The target is a bacterial protein containing a HicB-like antitoxin domain, of the kind found in toxin-antitoxin systems. Its site combines a strand and an adjoining loop, both with backbone available for hydrogen bonding, and a helix bearing acidic and hydrophobic side chains.

Target sequence: MRSPSVPQYTVGMTFRVVLEHDSETGDYSAVCPELPGCASAGETEEEARANIREAIELYLAPGEIDVPENAKLFEVTVG

Starting sequence of the 81-residue minibinder: QSLHELVLIGFREARLVARDKEPRSAVLKRDPVDGRLYFTLGYEDDGRRREISIPLEEILSYRGSPPEAFRTLIREYLRRQ

Here is the predicted structure of the unmutated complex.
Amino acid sequence: MRSPSVPQYTVGMTFRVVLEHDSETGDYSAVCPELPGCASAGETEEEARANIREAIELYLAPGEIDVPENAKLFEVTVG
Amino acid sequence: QSLHELVLIGFREARLVARDKEPRSAVLKRDPVDGRLYFTLGYEDDGRRREISIPLEEILSYRGSPPEAFRTLIREYLRRQ
């Protein structure tokens, strides 16, 4: 694949999105099945595509982590 | 019913009640600290990106339908900003 002194997967992550037109509202829905709870919508297909990108970014954003007094936190990069 | 369905309902309601804040994204995301699911809405206010997070339990325990719960709670949380 790639020759790395740099991690092999520095290429951006790819997610699959299901886009549907909602005939009742006239809007488009976008669902990322690989990320439970990640979905978005838009009045146009273009808007729905932009919004699901932002939703995926929001979904993957790091959260606060509570580290108990006698515990350790360390980071792992995979891929 | 599904998590994706709930997010779509919530995001639709956000676009209706907070149109002036340009809702841009919404997710149901588990908080790693307390293990609970939160409906997190990303929006713009005065050119800045902001977020509100509403515990899913609060939405589901609300006495109205899911759209009514989202509408009321999104309004309430945005008011606190």

The binder's first helix lies along the target's loop and strand from Cys32 to Gly42. Its first strand meets target Gly37 and runs beside the target helix at Glu54, Ala55, Leu58 and Tyr59. All structures and binding outcomes here are computed predictions, with no affinity measurements behind them. Each trial makes one replacement in the running best, initially the starting design, and is judged against it.

Trial 1 changes Leu28 to Tyr in the binder's first strand, and predicted affinity falls. Leucine's contact is a hydrogen bond from its backbone to that of target Gly37. Tyrosine could in principle make the same bond, but this variant cannot be placed reliably on the target, so its contacts offer no explanation.

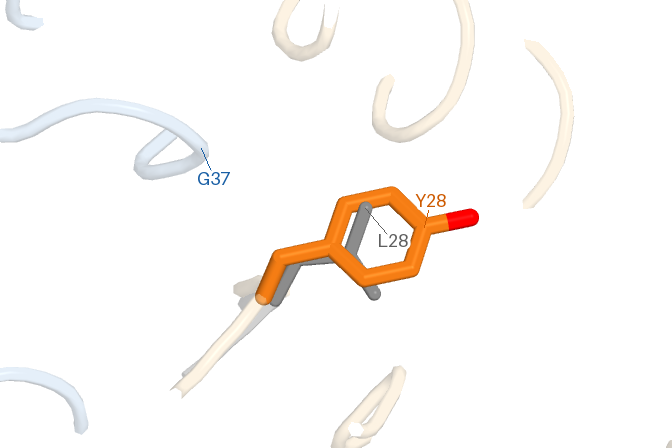
Binder Leu28 to Tyr near target Gly37, with the old side chain in gray, the new one in orange and the target in blue. The close-ups each come from a single predicted structure, whose polar contacts are dashed; the text counts only contacts that most of the models share.

Trial 2 changes the same residue, Leu28, to Ile, and predicted affinity rises. The backbone bond to target Gly37 persists, while binder Arg12 gains a salt bridge to target Asp22. Isoleucine branches at its beta carbon, a shape that favors strands, so it may steady the backbone in its bonding position. Ile28 is carried forward.

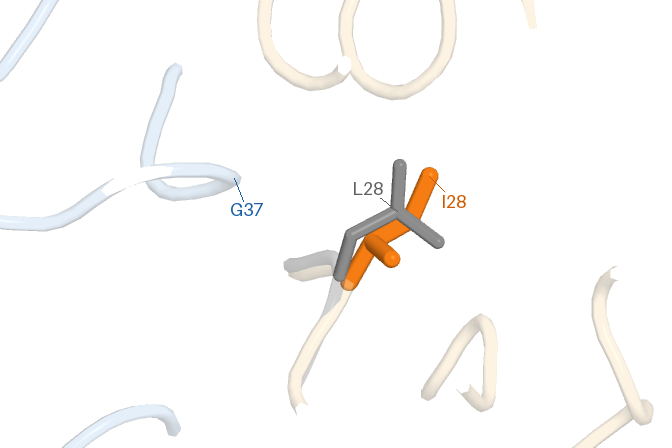
Binder Leu28 to Ile, shown with target Gly37.

In trial 3, Leu8 to Ile in the binder's first helix is predicted to be advantageous. Leucine touches target Ser29, Ala39 and Ser40, whereas isoleucine keeps only Ala39. Binder Arg12 now rests against target Thr25 and hydrogen bonds to it, though binder Glu51 leaves target Leu58. The benefit may come from how the helix settles, since position 8 itself touches less. Ile8 joins the running best.

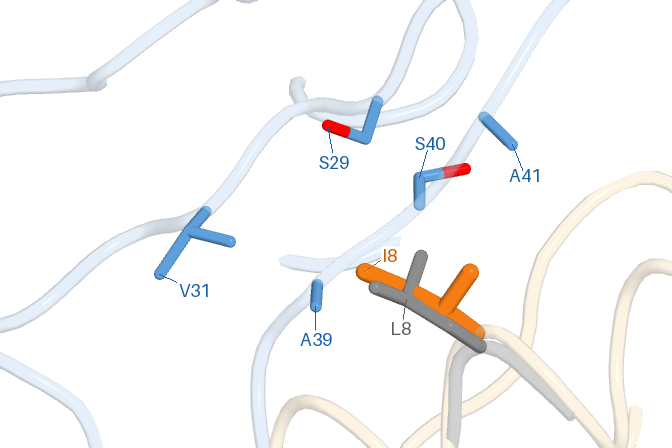
Binder Leu8 to Ile among target Ser29, Val31, Ala39, Ser40 and Ala41.

Trial 4 takes Phe11 to Met in the same binder helix, and predicted affinity is much lower. In the running best, the ring lies against target Asn51; methionine meets target Ser40 and Ala41 instead. Binder Ile8 and Arg15 add contacts, but binder His4 loses hydrogen bonds to the target backbone at Cys32, Leu35 and Gly37. The rigid ring may brace the helix in a way a flexible chain cannot. Phe11 stays.

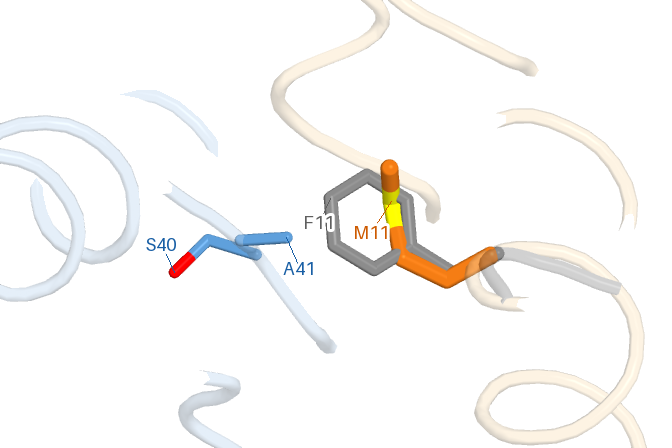
Binder Phe11 to Met near target Ser40 and Ala41, with the old binder overlaid on the new pose.

With Ser25 to Ala in the binder's first strand, trial 5 gives higher predicted affinity. Serine touches target Glu54 alone, while alanine also nestles against Ala55 and Leu58. Burying a hydroxyl without a hydrogen-bond partner is costly, so a plain methyl group probably suits this largely nonpolar patch better. Ala25 is kept alongside Ile8 and Ile28.

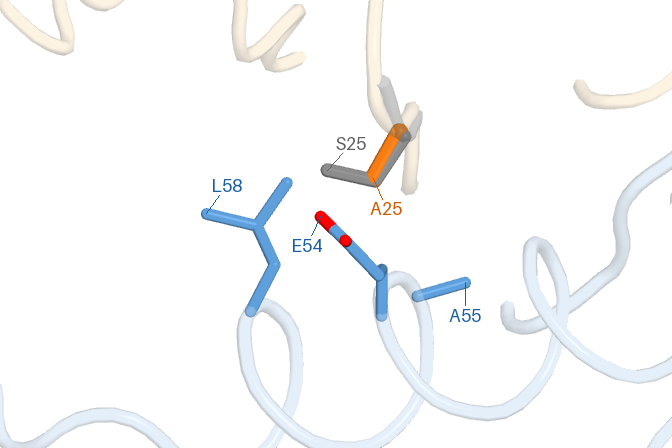
Binder Ser25 to Ala beside target Glu54, Ala55 and Leu58.

Trial 6, His4 to Phe near the start of the binder's first helix, is predicted to be tolerated. Histidine sits within the target loop, hydrogen bonding to the backbone of Cys32, Leu35, Gly37 and Cys38. Phenylalanine cannot make those bonds, but fills the same hollow and adds close packing with target Cys32 and Leu35. That packing may offset the missing bonds. With no clear gain, the running best keeps His4.

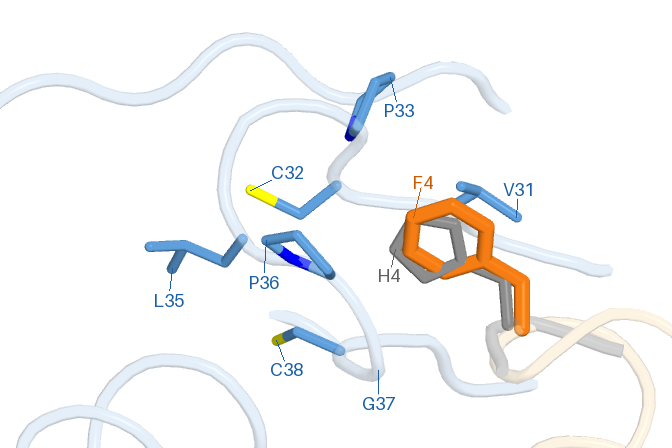
Binder His4 to Phe with target Val31, Cys32, Pro33 and Leu35 through Cys38.

Trial 7 changes Val27 to Met in the binder's first strand, and predicted affinity falls sharply. Valine fits against target Ala55, Leu58 and Tyr59; methionine gives up Ala55. Binder Ala25 and Lys29 also lose their contacts with target Leu58, despite a salt bridge gained elsewhere. Both side chains are hydrophobic, so shape is the likely problem: the longer one may lift the strand off the target helix. Val27 remains.

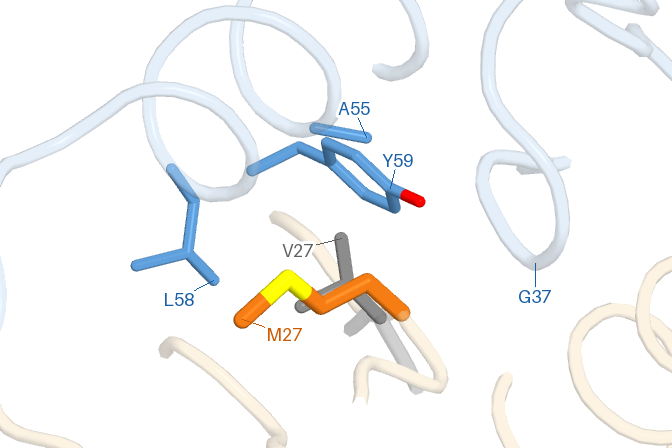
Binder Val27 to Met among target Gly37, Ala55, Leu58 and Tyr59.

In trial 8, Lys29 to Tyr farther along that strand is predicted to be damaging. Lysine leans on target Tyr59 and hydrogen bonds to the backbone of Leu58, Tyr59 and Ala61. Tyrosine retains only the packing. The end of a helix exposes carbonyl oxygens, and lysine's charged amino group probably caps them in a way the phenol cannot. Lys29 is retained.

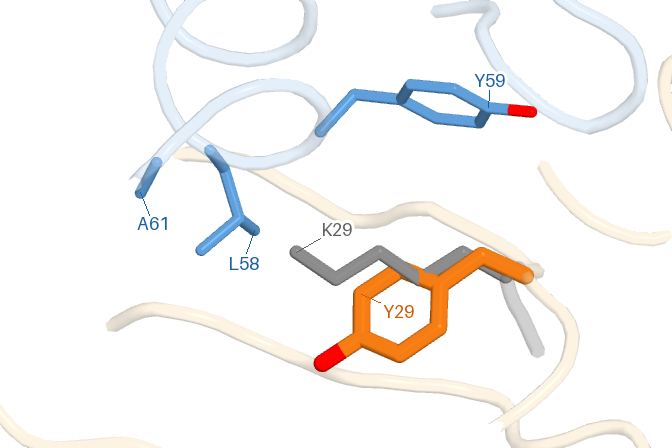
Binder Lys29 to Tyr beside target Leu58, Tyr59 and Ala61.

Trial 9 takes Arg15 to Lys in the binder's first helix, leaving predicted affinity about the same. Either side chain forms a salt bridge with target Glu47. This suggests that a positive charge on a long, flexible arm is enough for the contact, without arginine's broader head group. The running best is unchanged.

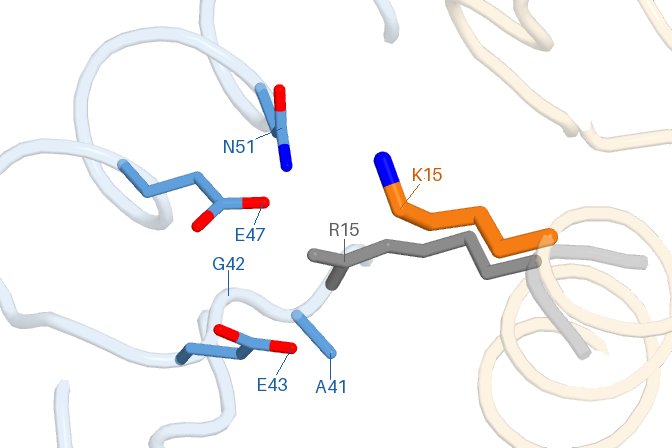
Binder Arg15 to Lys near target Ala41, Gly42, Glu43, Glu47 and Asn51.

For trial 10, Ile28 to Lys in the binder's first strand, predicted affinity is far lower. Lysine reaches target Leu58, but the backbone bond to target Gly37 disappears. Binder His4 and Lys29 also lose hydrogen bonds, to target Cys32 and Tyr59 respectively. A charged, unbranched residue may hold this strand less well, disturbing even a bond that involves no side chain. Ile28 stays.

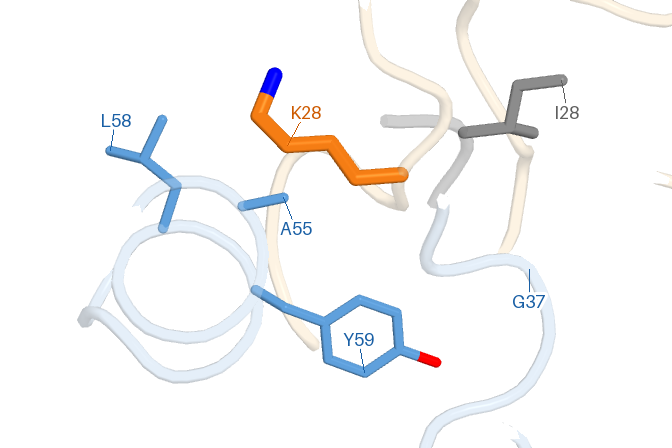
Binder Ile28 to Lys with target Gly37, Ala55, Leu58 and Tyr59.

Trial 11 changes Ala26 to Tyr in the same strand and is predicted to be severely damaging. Alanine only grazes target Ala39, Ala55 and Leu58, and tyrosine makes similarly faint contact with Ala39, Ser40, Ala41 and Asn51. The binder's first helix picks up some packing, but its His4 loses target Pro36 and the bonds to Cys32 and Leu35. The ring seems to force a rearrangement: light contact need not mean spare room. The replacement is dropped.

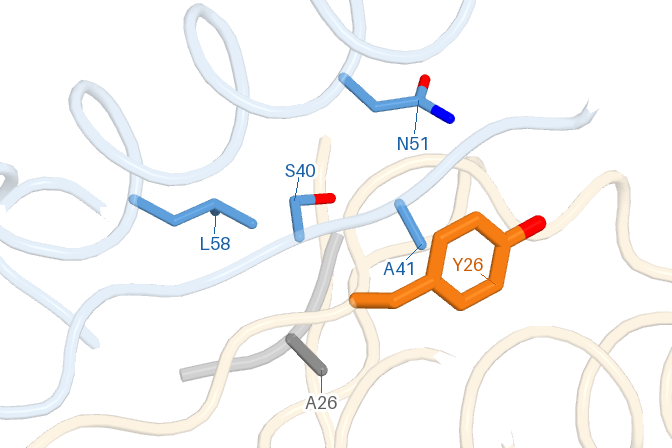
Binder Ala26 to Tyr among target Ser40, Ala41, Asn51 and Leu58.

In trial 12, binder Ala26 to Thr lowers predicted affinity. Threonine brushes the same target residues as alanine. Elsewhere, binder Ile8 gains contact with target Ser40 and binder Arg12 loses target Ala41. These small differences do not clearly explain the result, though even modest extra bulk or a hydroxyl may be unwelcome here. Ala26 remains.

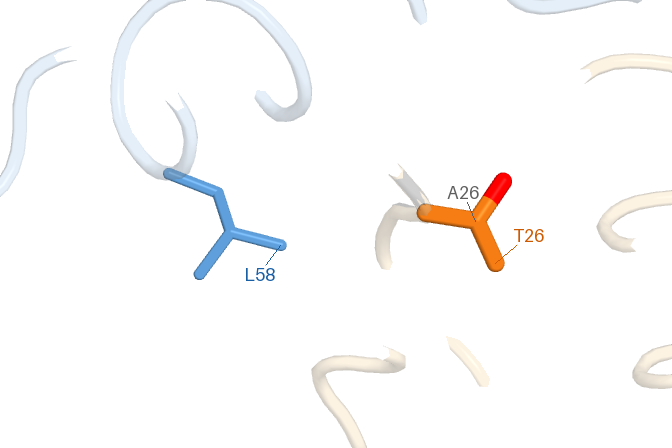
Binder Ala26 to Thr beside target Leu58.

Trial 13, Arg24 to Lys early in the binder's first strand, is predicted to be tolerated. Arginine forms a salt bridge with target Glu54, whereas lysine merely skims Asn51 and Glu54. Binder Val27 gains contact with target Cys38. The bridge may contribute little overall, as is common when water competes for the charges. Arg24 stays in the running best.

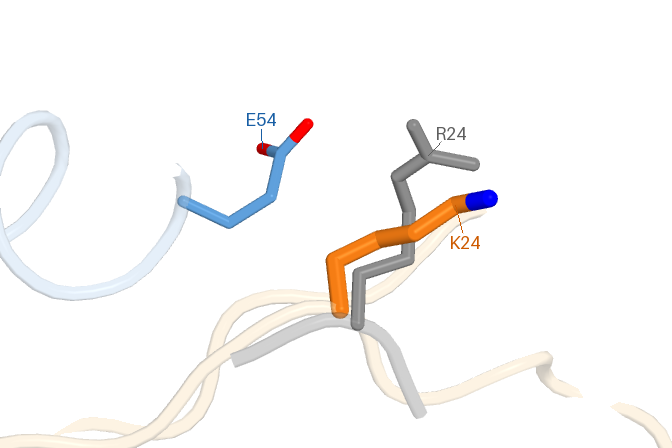
Binder Arg24 to Lys near target Glu54.

Trial 14 takes binder Arg24 to Phe, and predicted affinity is essentially unchanged. The ring rests against target Glu54 in place of the salt bridge, and the bridge from binder Arg12 to target Asp22 is lost too. Together with the lysine variant, this suggests that position 24 does not depend on charge pairing. The replacement is not carried forward.

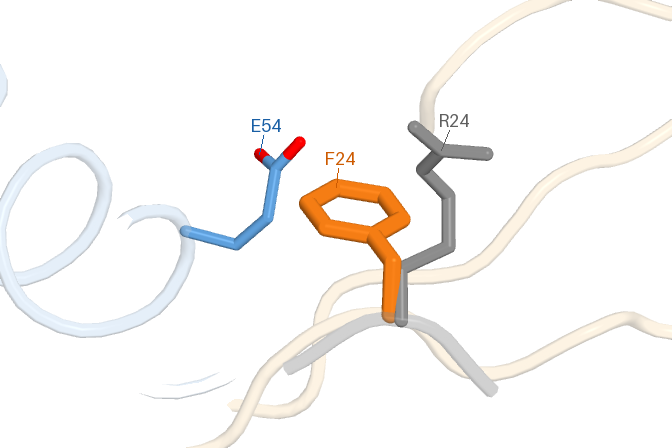
Binder Arg24 to Phe near target Glu54.

Trial 15 changes Ile28 to His in the binder's first strand, and predicted affinity falls steeply. Histidine keeps the backbone bond to target Gly37 and even packs against that residue. However, binder Val7 loses target Gly37, and binder Arg12 loses target Asp22 and Ala41, while some packing appears elsewhere. The backbone bond alone is apparently insufficient. A preference for branched aliphatic side chains would fit every variant at this position, and Ile28 is retained.

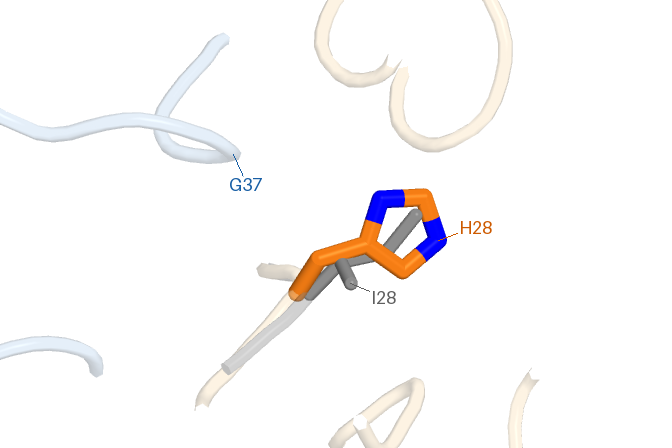
Binder Ile28 to His beside target Gly37.

In trial 16, binder Ala26 to Leu gives much lower predicted affinity. Leucine makes only glancing contact with target Ala39, Ser40 and Ala55, and the binder shifts on the target. Its His4 now meets target Val18, losing Pro36 and the hydrogen bonds to Cys32 and Leu35. Crowding is the simplest reading of position 26, since threonine is costly and the larger leucine and tyrosine more so. Ala26 stays.

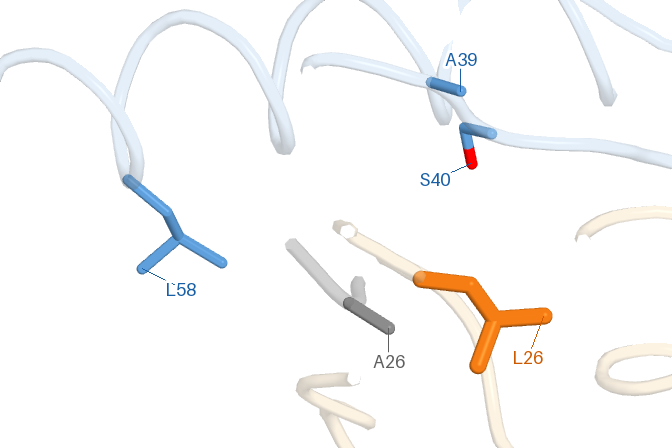
Binder Ala26 to Leu among target Ala39, Ser40 and Leu58.

The best design overall is the one from trial 5, combining Leu8 to Ile, Ser25 to Ala and Leu28 to Ile. Its predicted affinity is much higher than the starting design's, and its interface is modelled with confidence.

Final sequence: QSLHELVIIGFREARLVARDKEPRAAVIKRDPVDGRLYFTLGYEDDGRRREISIPLEEILSYRGSPPEAFRTLIREYLRRQ

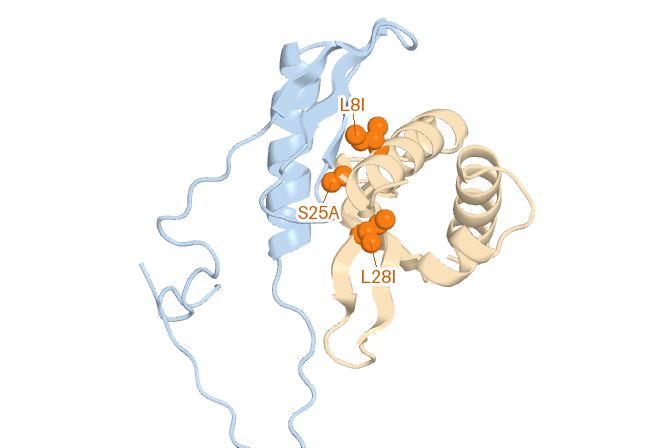
The whole final complex, with the target in pale blue, the binder in pale orange and side chains that differ from the start as orange spheres.

Against this target, the predictions favor a closely fitted binder strand. That means alanine at 25 and 26, compact valine at 27 against target Ala55, Leu58 and Tyr59, isoleucine at 28 with its backbone bonded to target Gly37, and lysine at 29 to reach the backbone at the end of the target helix.

On the binder helix, they favor a ring at 4, either histidine or phenylalanine, to fill the target loop, with isoleucine at 8 and phenylalanine at 11. Arginine and lysine serve about equally at 15 opposite target Glu47. Binder Arg12 pairs with target Asp22 and Asp27 in the final model, though no trial tests it directly. Back on the strand, position 24 is forgiving, accepting arginine, lysine or phenylalanine.

The predictions disfavor added bulk at binder position 26, methionine at 11 or 27, tyrosine, histidine or lysine at 28, and tyrosine at 29. The largest predicted losses all come with lost contacts elsewhere, often at binder His4, so a side chain should suit its own patch while leaving both helix and strand seated.